# Side-chain edits at the interface between a nanobody and VapC

The target was the ribonuclease VapC from Balneolaceae.

Target sequence: MKLLLDTNIVIYFLNGDKRLLSLLDGMEVHLSFITELELLSYPDISDQERVGIEAFLKDSMIHNISREIKEKTIELRKAHKLKLPDCIIAATAILENISLFSADKAFNRVEELSFIDFEV

Starting nanobody, numbered sequentially along the chain: EVQLQASGGGLVQAGGSLRLSCAASGRTVSNNAMAWFRQAPGKEREFVTAILPIGDLTSYTDSVKGRFTISRDNAKNTVYLEMNSLKPEDTAVYYCATSLKVSLSRNASESDYNYWGQGTQVTVSS

All structures and binding changes described here were predicted by a computational model, and none was measured.

## Central CDR3 and the CDR2 loop

The first mutant, L100R, came down to far poorer predicted binding than the starting design, which served as the baseline. The binder's L100, in CDR3, had rested against target residues E112, L113 and S114 and formed a backbone hydrogen bond with F115. Arginine might seem a natural partner for the glutamate, but the mutant could not be placed reliably on the target, so no new contacts could be assigned.

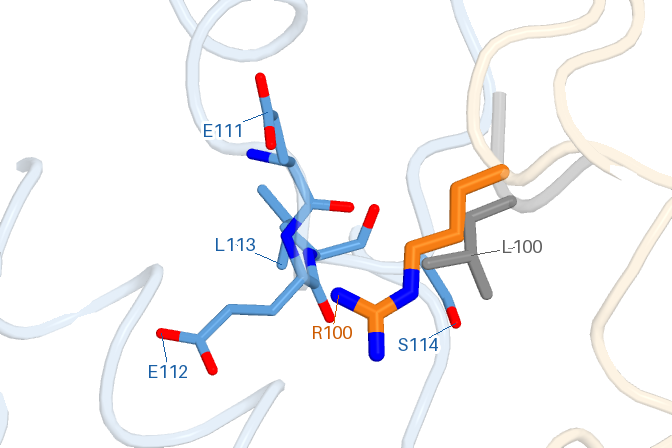
L100R, overlaid on the earlier pose beside target residues E112, L113 and S114, with the old side chain gray, the new one orange and the target's residues blue. These views use one predicted model apiece and draw its polar contacts as dashes; some don't hold up in repeat predictions, and the text doesn't count them.

Predicted binding after I54Y+L100Q deteriorated sharply. The binder's I54, in CDR2, had packed against the target's hydrophobic L23 and I116. The mutant put a larger, more polar ring there and an amide in place of leucine at position 100. No credible complex emerged, and either edit could have been responsible.

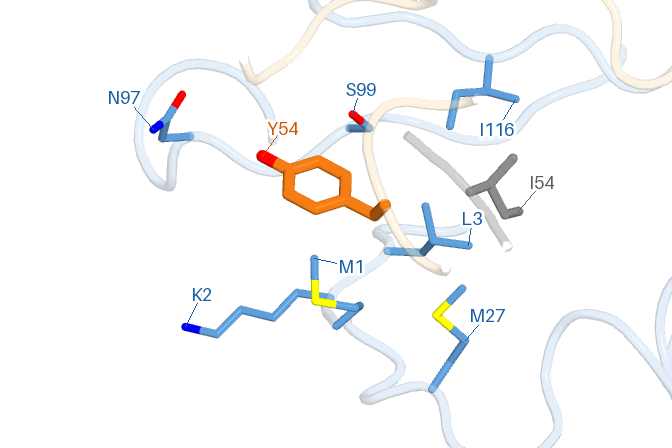
I54Y among target residues M1, L3, M27 and I116.

With V102G in place, the baseline was expected to be much the better binder. The binder's V102 had made backbone hydrogen bonds with the target's F115 and D117, pairing like a β-strand, while its side chain touched I116. Glycine can make the same bonds, but it offers no side chain and is far more flexible. That may explain why the mutant had no dependable pose.

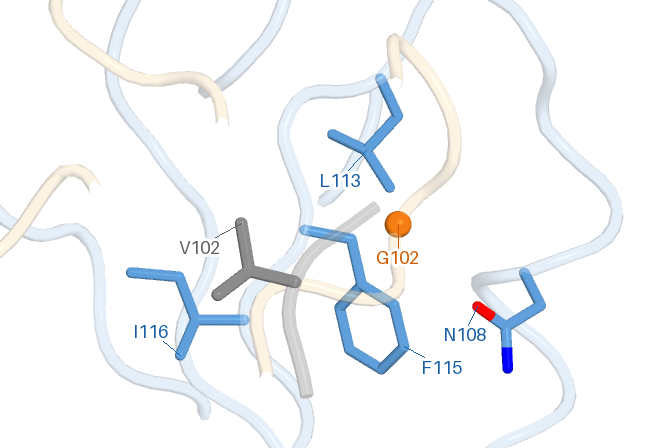
V102G, overlaid on the earlier pose near target residues F115 and I116.

The verdict on L100F+L104R was far poorer predicted binding. The binder's L104, also in CDR3, had lain against the target's F101 and I116, a greasy surface seemingly ill suited to arginine's charge. The bulkier ring at position 100 might also have interfered, however, and without a reliable pose the effects could not be separated.

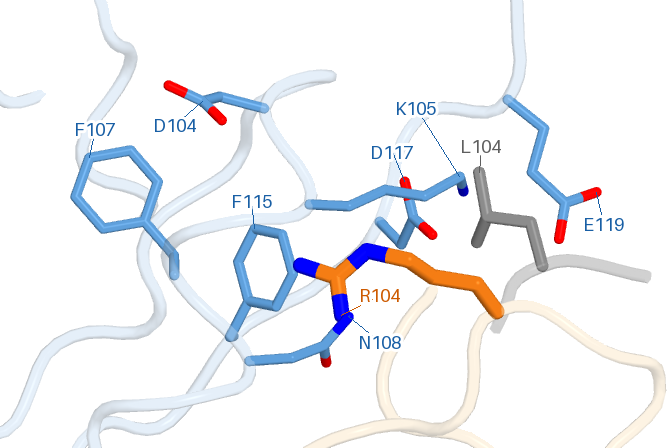
L104R, overlaid on the earlier pose near target residues N108, F115, D117 and E119.

Modelled binding after I54K fell steeply, and the position of the nanobody became uncertain. This single edit put a charged side chain where isoleucine had covered the target's L23 and I116. The likely cost was giving up close hydrophobic packing for an amino group that prefers water.

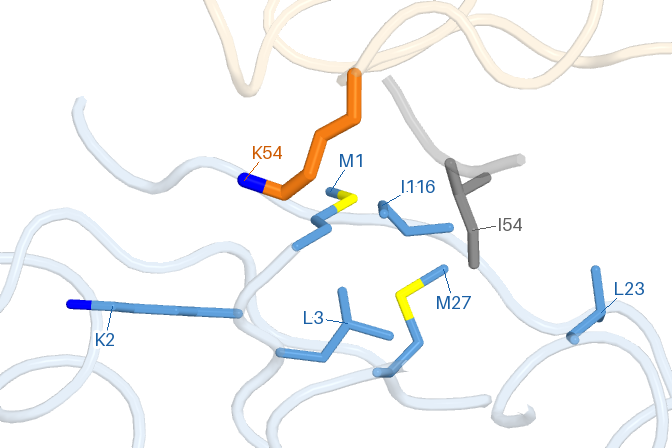
I54K among target residues L3, L23, M27 and I116.

If I54L+L104Y were adopted, the model indicated, the baseline would remain by far the stronger binder. Both original side chains had touched the target's I116, and both replacements kept much of their nonpolar character, yet no trustworthy pose resulted. Shape may therefore have mattered alongside hydrophobicity, though neither edit could be blamed individually. The starting design remained the baseline.

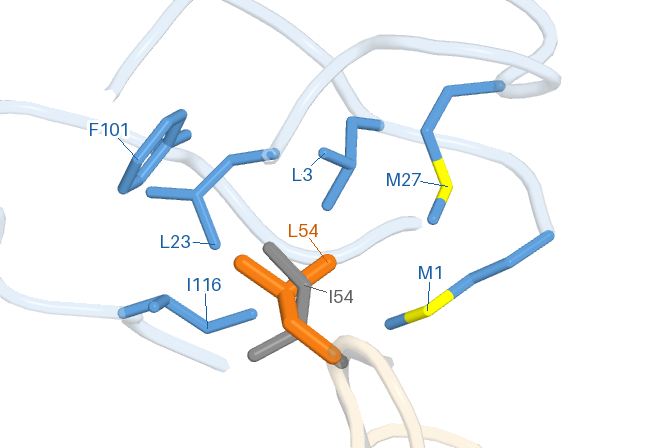
I54L among target residues L3, L23, F101 and I116.

## The margins of the interface

For G55K, the upshot was greatly improved predicted binding. The binder's G55, in CDR2, had only grazed the target's M27. Lysine packed against L23 and M27 and hydrogen-bonded to the backbone of D25, although the binder's L100 lost its contact with the target's L113. Lysine probably suited this site because its long hydrocarbon stem could cover nonpolar surface while its tip reached a polar partner. G55K was carried forward as the new baseline.

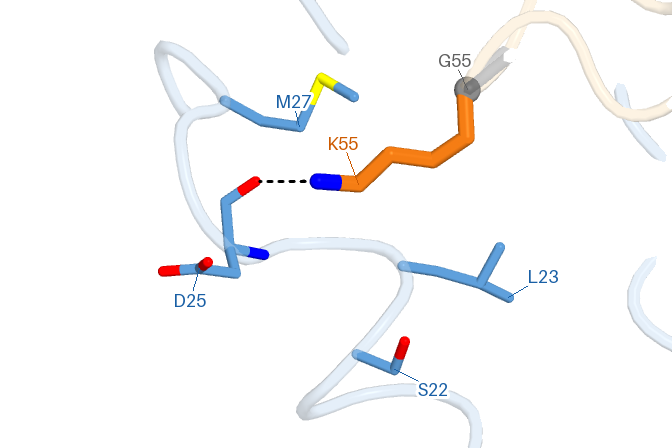
G55K beside target residues S22, L23, D25 and M27.

Binding after S103F+L104E was predicted to deteriorate severely. The binder's S103 had hydrogen-bonded to the target's E119, and L104 in this baseline touched the target's F118 as well as F101 and I116. The mutant removed the serine hydroxyl and offered a carboxylate to that hydrophobic patch. Either change could plausibly account for the failure to obtain a convincing complex.

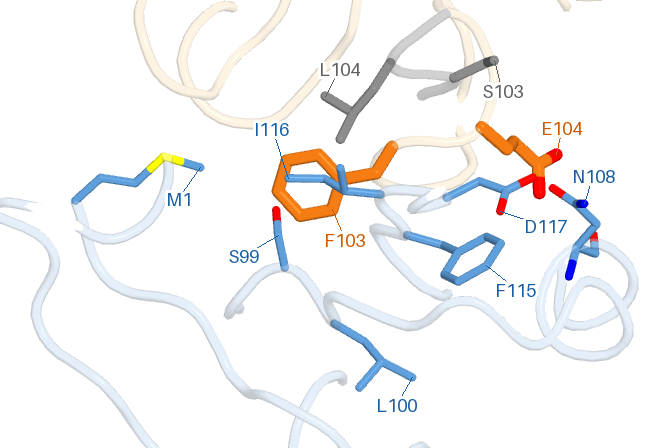
S103F+L104E, overlaid on the earlier pose near target residues F115, I116 and D117.

With N31Y+L104Y, the baseline was again computed to be much the better binder. The binder's N31, in CDR1, had hydrogen-bonded to the backbone of the target's N97. Tyrosine may have been too large to reproduce that bond, or to replace leucine against the target's F101, I116 and F118. The pose was too uncertain to say, and L104Y had still not been tested alone.

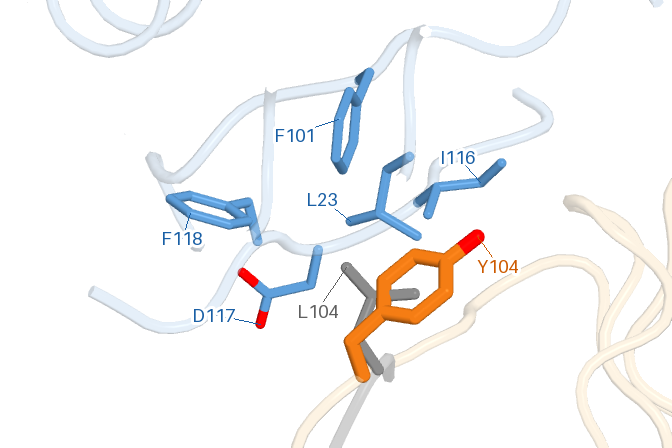
L104Y among target residues L23, F101, I116 and F118.

The net result of L57I+S105D was improved predicted binding. Position 57, in the binder's CDR2, only brushed the target's L23, whether leucine or isoleucine occupied it. In CDR3, S105 had hydrogen-bonded to the target's E119, whereas D105 packed against it, bringing negative charges close together. Such a pairing would ordinarily be unfavorable, so the contacts did not explain the gain, and neither edit could be credited alone. Both joined G55K in the baseline.

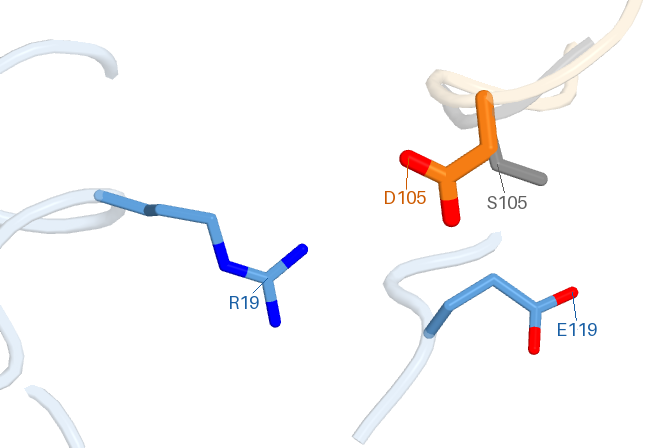
S105D with target residues R19 and E119.

## CDR3 along the target's C-terminal segment

Modelled binding after L100R, now made on this baseline, deteriorated greatly. The binder's L100 had packed on the target's E112 and paired with the backbone of F115. With arginine the nanobody shifted, and the backbone of position 100 bonded to the target's D117 instead.

The binder's K101 lost its packing on the target's N108 and its hydrogen bond to the backbone of V110. The binder's N31 exchanged the backbone of the target's N97 for S99 and S114, and its P53 gained contact with the target's I116. These new contacts evidently did not compensate for the displacement.

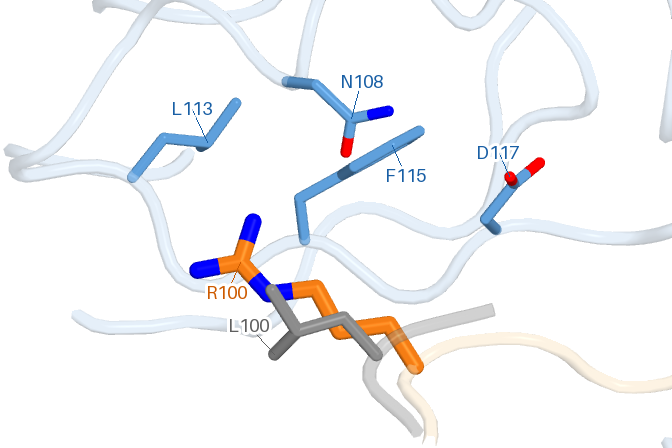
L100R, with the old binder overlaid on the new pose, near target residues N108, L113, F115 and D117.

If L100S were introduced, the baseline was predicted to keep a wide lead. Serine preserved the backbone bond to the target's F115 but touched S114 instead of E112. Elsewhere, the binder's N31 gained a hydrogen bond to the target's N97 and its P53 met the target's I116, while K55 lost the target's M27 and L104 lost F118. Backbone pairing was apparently insufficient, and leucine may have helped seat the whole nanobody.

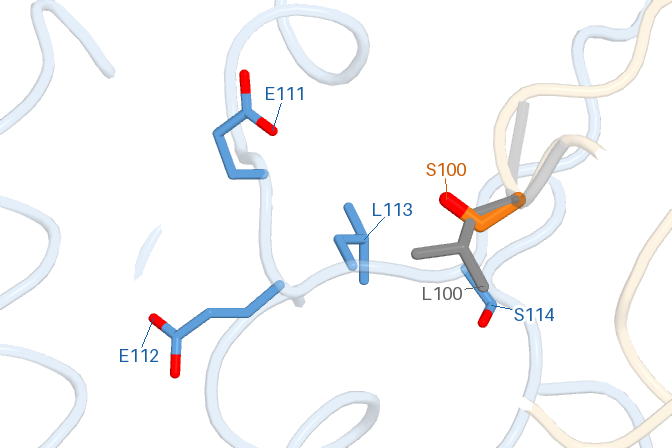
L100S beside target residues E112, L113 and S114.

The bottom line on D105P was far poorer predicted binding. Proline removed the binder's negative charge next to the target's E119, but the mutant could not be positioned with confidence. Unlike serine and aspartate, proline lacks a backbone NH and constrains the chain, so it may have distorted this part of CDR3.

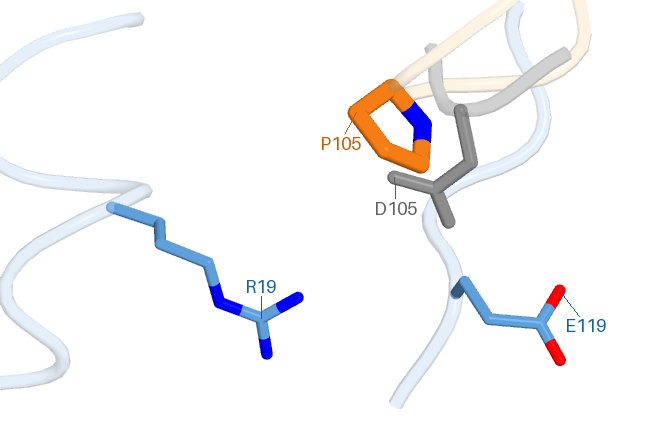
D105P with target residues R19 and E119.

Computed binding after L104K dropped markedly. Where leucine had packed against the target's F101, I116 and F118, lysine touched only E119. The binder's L100 regained the target's L113, and D105 was no longer close to the target's E119, but neither change made up the difference. This isolated edit suggested that position 104 needed to cover the hydrophobic patch, in keeping with the paired mutants that had placed arginine, glutamate or tyrosine there.

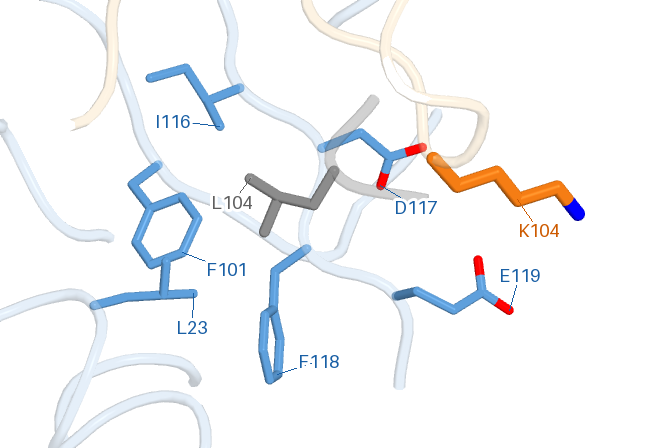
L104K among target residues F101, I116, F118 and E119.

With L100R+A108N, the baseline was expected to be far the better binder. Position 108 of the binder's CDR3 made no lasting contact with the target before or after. R100 kept the backbone bond to the target's F115, packed on E112, L113 and S114, and hydrogen-bonded to the backbone of E112. The binder's N31 and P53 also gained contacts with the target's N97 and I116, respectively. These contacts did not explain the loss. A108N was never tested alone, but L100R had already fared poorly without it.

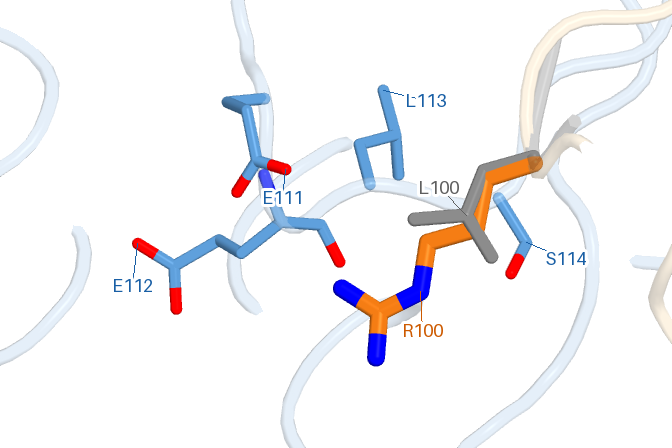
L100R beside target residues E111, E112, L113 and S114.

## The interface as a whole

The best design was G55K+L57I+S105D, which had a confidently modelled interface and was predicted to bind far better than the starting nanobody.

Its sequence was: EVQLQASGGGLVQAGGSLRLSCAASGRTVSNNAMAWFRQAPGKEREFVTAILPIKDITSYTDSVKGRFTISRDNAKNTVYLEMNSLKPEDTAVYYCATSLKVSLDRNASESDYNYWGQGTQVTVSS

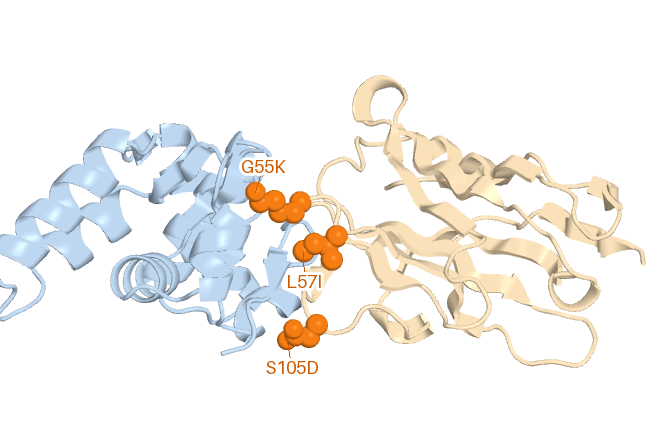
The final complex, with the target pale blue, the binder pale orange and the side chains changed by G55K+L57I+S105D as orange spheres.

The predictions favored a CDR3 that paired with the target's F115 and D117 through the backbone of binder residues L100 and V102. Between them, the binder's K101 packed on the target's N108 and F115 and bonded to the backbone of V110 and L113. The binder's N31 and P53 met the target's N97 and M1, respectively. These supporting residues were never edited alone, so their requirements remained open.

Aliphatic side chains were preferred at the core: leucine at binder position 100, valine at 102, isoleucine at 54 against the target's L23 and I116, and leucine at 104 against the target's F101, I116 and F118. At the margin, the model favored lysine at binder position 55, lying across the target's L23 and M27 and reaching the backbone of D25. Isoleucine at binder position 57 and aspartate at 105 were supported only as a pair.

The predictions argued against lysine at binder positions 54 and 104, arginine or serine at 100, glycine at 102 and proline at 105. Aromatic replacements also fared poorly, though only in combined edits. Overall, they favored preserving the backbone pairing and its aliphatic packing while adding contact at the edge, where the binder had left target surface uncovered.